The starting design is a 68-residue minibinder that lays its strands and loops across helices and loops of its target, a putative carbohydrate binding module of glycosyl hydrolase family 98 from Actinomycetes.

Target sequence: MKYDVTGDHTKPEMRLGESSWVWQRWGVSIAGQRYTHGVTVHGESSVTIDLNRSCSAYDALVGVDDLTLGLGQVSFSVYADGARLWQSPLVKGGEPAIPVHVNLTGRKTVRLAVEPHTRFDAVAPADWAESKFQCQ

Starting design: MKLKSRMELDPFQVKENGKYYDWRVTLYFDENGNIVKFKVKRRESGGKDWKDVFEYDDENGKLKELDQ

Structure prediction before any mutation:
Amino acid sequence: MKYDVTGDHTKPEMRLGESSWVWQRWGVSIAGQRYTHGVTVHGESSVTIDLNRSCSAYDALVGVDDLTLGLGQVSFSVYADGARLWQSPLVKGGEPAIPVHVNLTGRKTVRLAVEPHTRFDAVAPADWAESKFQCQ
Amino acid sequence: MKLKSRMELDPFQVKENGKYYDWRVTLYFDENGNIVKFKVKRRESGGKDWKDVFEYDDENGKLKELDQ
């Protein structure tokens, strides 16, 4: 899946399954607010991105996607080179998005992680909305 | 609730207690294209038989766990 978790997305795409019809109807949506950029991942997910020390910041708005009708409880974390730079509180479906900003200057890697709380969270859709890396 | 259509999303794999399971969500839509219900099923990866795990409809507002 090429849309798992990315920054600097110029085209809004959601990847809970492979249906573009779901994207056209729902997109990335947190607490009723639609976003035009970002990725949707499962409520237990992790991606590590090589920065090659070329990035200075990561910004996003995180939340549980409206796709599962207000269900889902997860936490979001951002790590760089093994150190946790930021972690959300427990985030529930229906709650407004939480902004994240982390300084990545000099970092070799970043890891974006979502951790489940309940069994249902295996299918909870988690959003990194307006996800953007500031890189050279 | 008046269901117009449904869509089964692609399955995905989750590791649980040392085993891999496939999970799959089916969405149900009303005549206006709104999601009004979903069902969740699971199977041990490599198996063929799906088991229903969760059901939710907007009209009832309760998540039902079907396999305990």

All structures and outcomes here are computed, so they are plausible predictions that no measurement has checked.

Binder Phe12, Trp23, Val25 and Val40 gather around target Val123, while binder Ile35, Phe38, Phe54, Tyr56 and Leu63 cover a hydrophobic patch that includes target Leu67, Leu69, Leu71 and Phe120. Binder Glu65 and Asp67 form salt bridges with target Arg119. Each variant is made from and compared with the parent sequence, the best binder so far.

The first variant changes Asp10 to Thr and Tyr56 to Val, and the modelled interface deteriorates sharply. In the parent, Asp10 rests on target Gly17 and Tyr56 on target Leu69 and Leu71. Valine may be too short to cover those leucines, but the variant cannot be placed reliably, and either edit could be responsible.

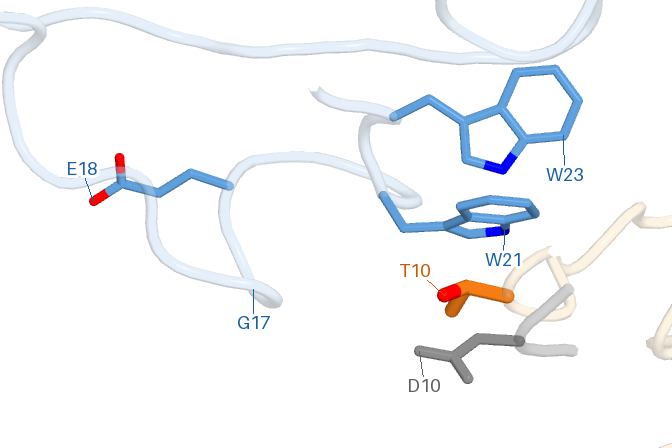
Asp10 to Thr near target Gly17 and Glu18, with the old side chain gray, the new one orange and target residues blue. Each close-up shows one of several predicted models, with close polar atoms joined by dashes; the text counts only contacts that most of the models share.

Changing Leu9 to Thr, Ile35 to Met and Val53 to Ala gives a predicted loss. The parent's Leu9 lies against target Leu16 and Gly17, its Ile35 meets target Trp26, Leu67 and Leu69, and its Val53 only grazes target Arg119. Poorer hydrophobic packing is a possible cause, though the variant's position is too uncertain to tell.

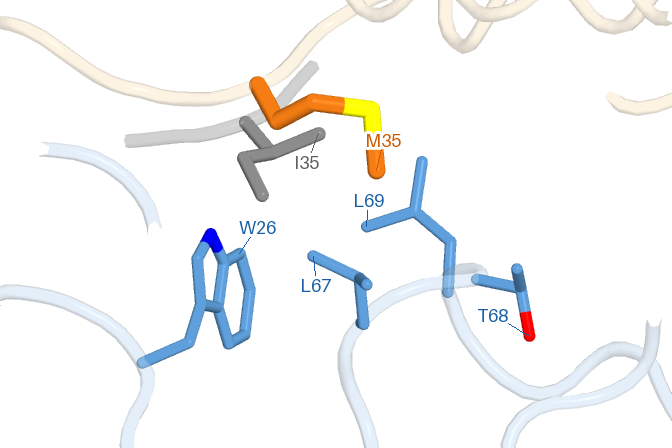
Ile35 to Met beside target Trp26, Leu67 and Leu69.

Leu9 to Tyr, Phe12 to Gln and Phe54 to Ile are together predicted to weaken binding greatly. The binder gives up the Phe12 ring on target His42, Ala122 and Val123, and the Phe54 ring on target Arg119 and Phe120. No dependable arrangement emerges, perhaps because those broad surfaces help seat it.

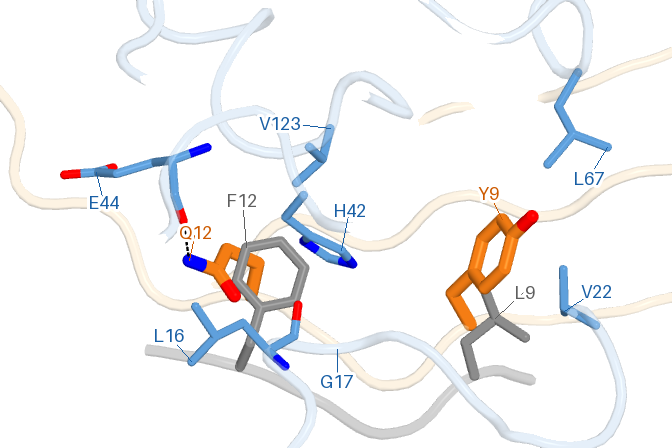
Phe12 to Gln and Leu9 to Tyr, with target Leu16, Gly17, His42 and Val123.

With Phe12 to Trp, Trp23 to Tyr and Phe54 to Glu, the predicted loss is large. The original rings cover the target helix bearing Arg119, Phe120, Ala122 and Val123. Resizing rings and putting a charge beside target Phe120 may spoil that fit, but there is no trustworthy complex to inspect.

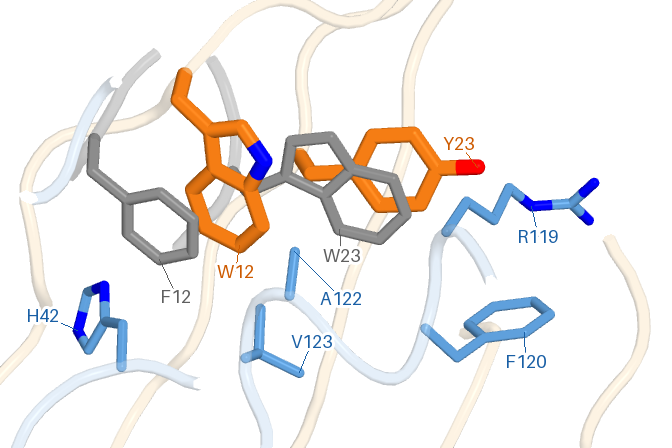
Phe12 to Trp and Trp23 to Tyr, with target His42, Arg119 and Val123.

The next variant changes Leu27 to Phe, Gly33 to Asp and Ile35 to Pro, and the modelled interface improves greatly. The binder shifts, and position 27 trades target Val22 for Leu67, Thr68 and Pro125. Asp33 forms a salt bridge with target Arg25, where glycine offered a backbone hydrogen bond, and Pro35 keeps isoleucine's partners. Added ring surface, charge pairing and a stiffer loop could all contribute. All three edits enter the parent sequence.

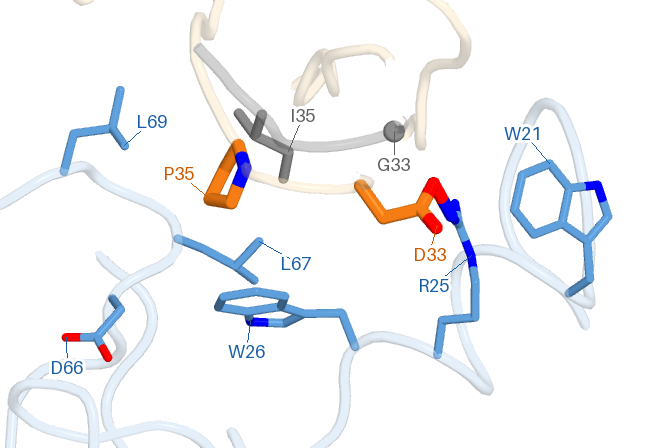
Ile35 to Pro and Gly33 to Asp, with target Arg25, Trp26, Leu67 and Leu69.

Changing Phe27 to Trp and Phe29 to Trp is predicted to be damaging. Both strand positions still touch target Leu67, but position 27 loses target Thr68, and position 29 swaps target Val22 for Arg25. Binder Met7 and Phe38 also lose packing, suggesting that the larger rings disturb their neighbours.

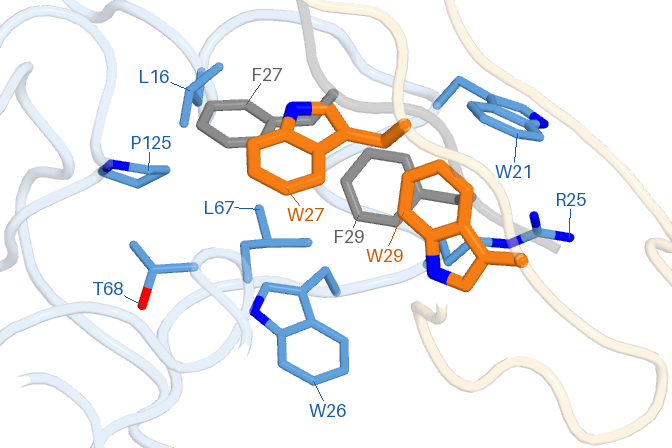
Phe27 to Trp and Phe29 to Trp, with target Arg25, Leu67, Thr68 and Pro125.

Met7 to Leu, Arg42 to Lys and Leu63 to Phe bring a predicted loss. Position 7 leaves target Leu67 for Arg25, whose salt bridge with binder Asp33 disappears, possibly explaining the result. Lys42 keeps a positive charge near target Arg119, and Phe63 reaches the same partners as leucine.

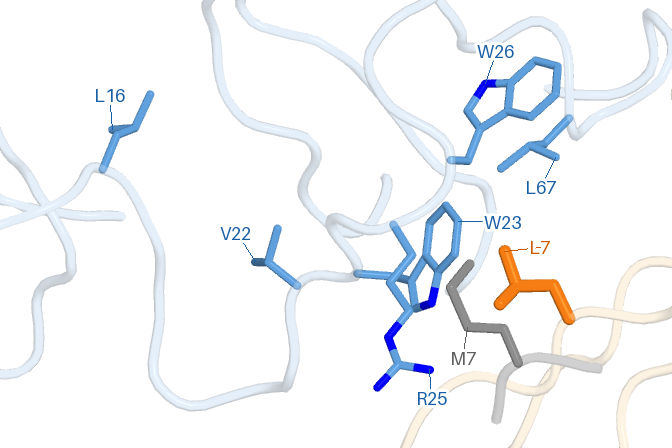
Met7 to Leu among target Trp23, Arg25 and Leu67.

Val14 to Arg with Val25 to Leu is predicted to strengthen binding. Neither valine touches the target consistently in the parent. Arg14 now forms a salt bridge with target Glu44, and Leu25 settles against target Val123 and Pro125. Longer side chains seem to close gaps between these strands and the target, and both edits are carried forward.

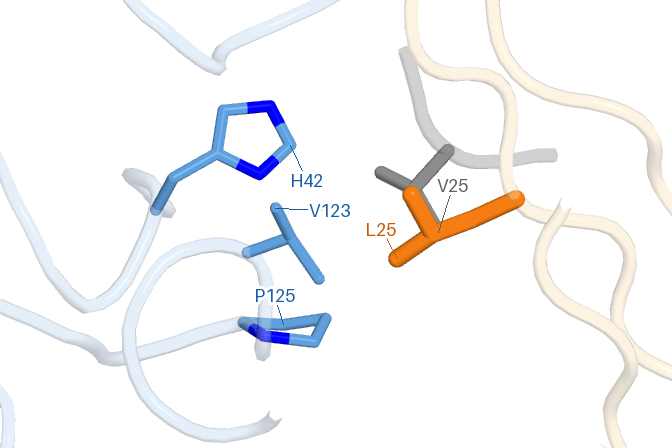
Val25 to Leu facing target His42, Val123 and Pro125.

When Phe12 goes to Ile and Leu63 to Ile, the modelled interface deteriorates severely. In the parent, Phe12 contacts target His42 and Val123, and Leu63 contacts target Leu71 and Phe120. Isoleucine is also hydrophobic but branches nearer the backbone, so shape may matter, although the variant finds no convincing placement to confirm this.

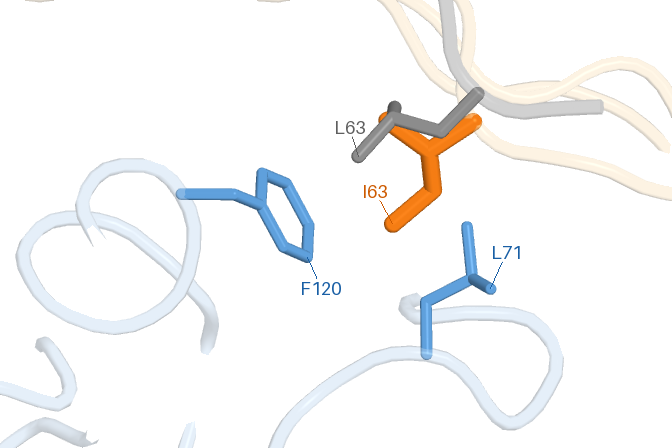
Leu63 to Ile near target Leu71 and Phe120, with the variant superimposed on the parent's pose.

Combining Met7 to Leu, Phe12 to Glu and Phe38 to Ile is predicted to be highly damaging. The parent's Met7 touches target Val22 and Leu67, and its Phe38 spans target Thr68, Leu69, Leu71 and Phe120. How the variant sits is unresolved, but removing the rings at 12 and 38 plausibly loosens both hydrophobic regions at once.

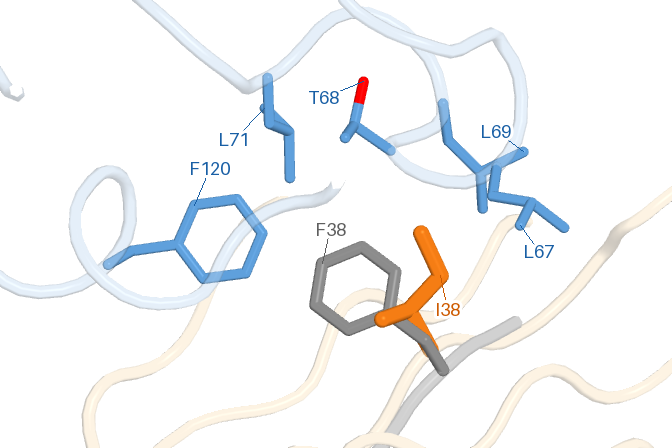
Phe38 to Ile near target Thr68, Leu69, Leu71 and Phe120, with the variant overlaid on the parent's pose.

Phe12 to Ile, this time with Arg14 to Trp, yields a predicted loss. Ile12 retains target His42 but falls short of Val123. Trp14 leans on target Glu44 and Ala122 yet cannot pair with the acid's charge. A regained salt bridge from binder Glu16 to target Arg119 apparently does not compensate.

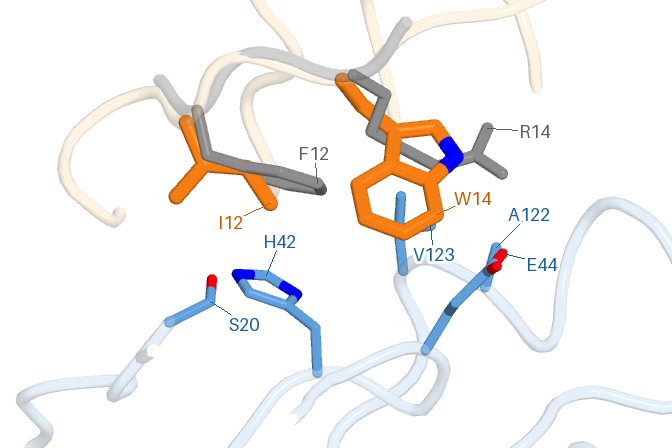
Phe12 to Ile and Arg14 to Trp, with target His42, Glu44, Ala122 and Val123.

Changing Phe29 to Leu and Pro35 to Phe is predicted to weaken binding substantially. Both positions let go of target Trp26 and Leu67, leaving Leu29 on target Trp21 and Phe35 on target Leu69. The binder moves and sheds other packing. This corner may need the ring on the strand and the compact residue in the loop.

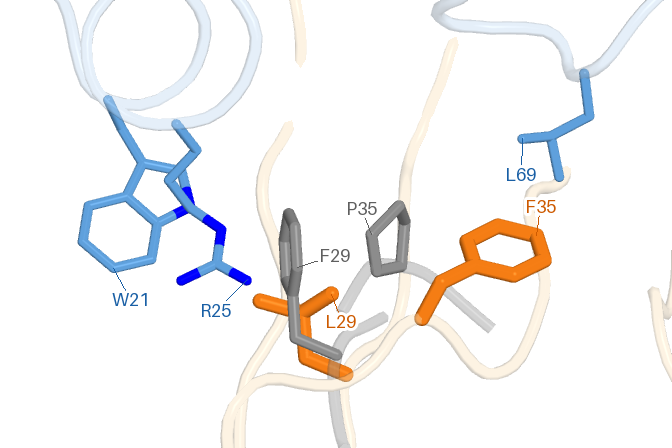
Pro35 to Phe and Phe29 to Leu near target Trp21, Arg25 and Leu69, with the parent overlaid on the new pose.

Leu25 to Lys and Asp58 to Lys produce a predicted gain. Lys25 still lies against target Val123 and adds hydrogen bonds to that residue's backbone and to target His42. Its hydrocarbon stem and polar tip seem suited to this mixed site. Lys58 rests on target Leu69, which aspartate only brushed. Either edit may account for the gain, and both join the parent sequence.

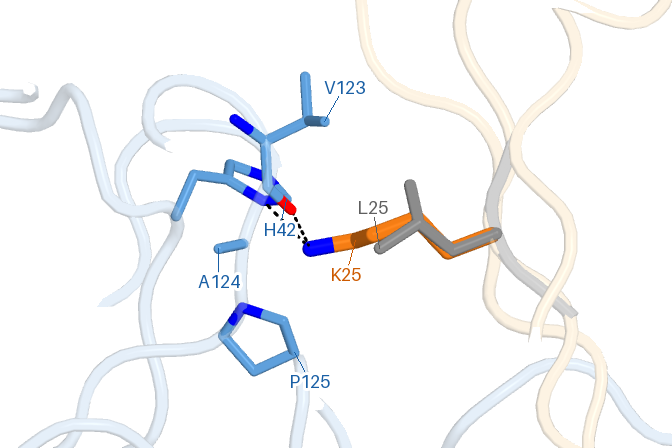
Leu25 to Lys near target His42 and Val123, with the previous binder overlaid on the new pose.

After Pro11 to Glu and Tyr56 to Phe, the modelled interface deteriorates. Glu11 reaches target His42, whereas proline had no lasting contact, but binder Phe12 loses target His42 and Val123. Phe56 keeps tyrosine's partners, while binder Lys58 leaves target Leu69. Proline may help position the neighbouring ring, though the missing hydroxyl could also matter.

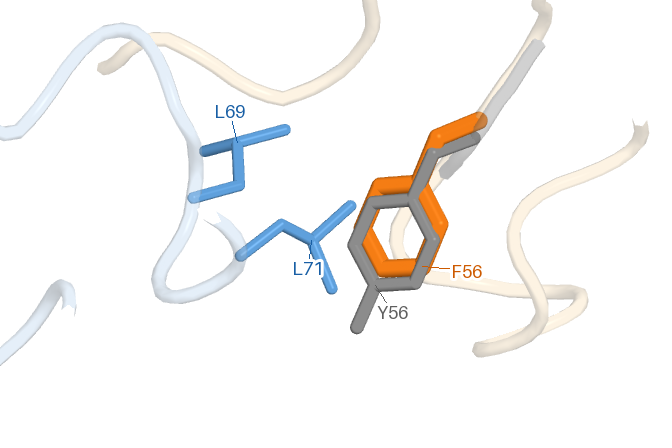
Tyr56 to Phe against target Leu69 and Leu71.

Arg14 to Asp with Glu65 to Trp gives a large predicted loss. Position 14 switches its salt bridge from target Glu44 to Arg119, and position 65 abandons target Arg119 for Phe120. The binder shifts, pulling its Phe12 off target His42. Rearranging these charges probably favors an alignment that packs less well.

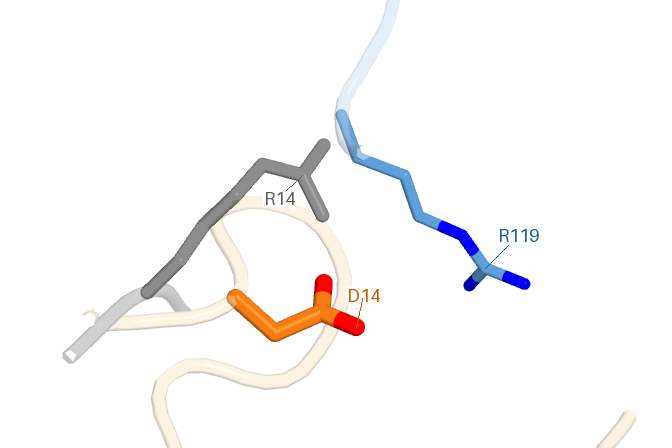
Arg14 to Asp beside target Arg119, with the parent overlaid on the new pose.

Changing Leu9 to Lys and Phe38 to Leu is predicted to be damaging. Leu9 only skims target Glu13, whereas Lys9 approaches the similarly charged target Arg15. In a shifted pose, Leu38 holds target Thr68 and Phe120 but misses Leu69 and Leu71. Repulsion and reduced coverage are both plausible costs.

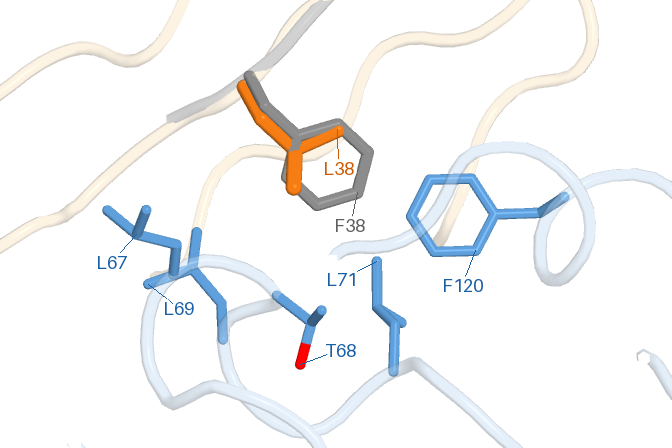
Phe38 to Leu among target Thr68, Leu69, Leu71 and Phe120.

The best design overall carries Val14 to Arg, Val25 to Lys, Leu27 to Phe, Gly33 to Asp, Ile35 to Pro and Asp58 to Lys. It shows a large predicted gain over the start, with a confidently modelled interface.

Final design: MKLKSRMELDPFQRKENGKYYDWRKTFYFDENDNPVKFKVKRRESGGKDWKDVFEYDKENGKLKELDQ

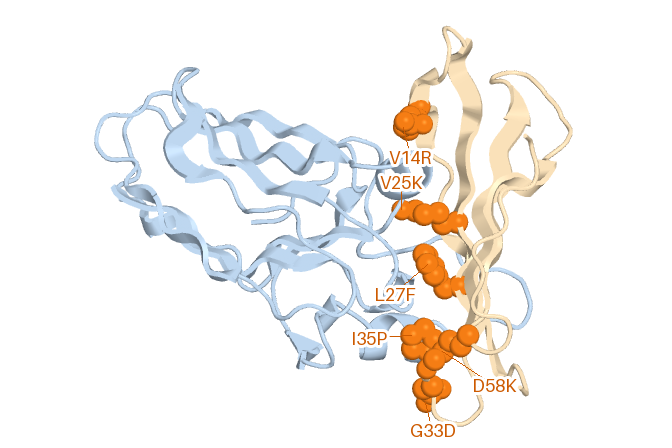
The final complex, with the target pale blue, the binder pale orange and side chains that differ from the start as orange spheres.

Against this target, the predictions favor a closely fitted hydrophobic centre. Binder Phe12 covers target His42 and Val123; binder Phe27, Phe29 and a compact Pro35 surround target Leu67; and binder Phe38, Phe54, Tyr56 and Leu63 share the patch around target Leu69, Leu71 and Phe120. They also favor matched polar groups: Arg14 for target Glu44, Asp33 for target Arg25, acids such as Glu65 for target Arg119, and a long hydrogen bond donor, Lys25, for target His42 and the Val123 backbone.

The predictions disfavor replacing the binder's rings at 12, 38 and 54 with smaller or polar side chains, enlarging positions 27, 29 and 35, and removing the positive charge at 14. Because every variant combines edits, these preferences are firmer as a pattern than for any single position.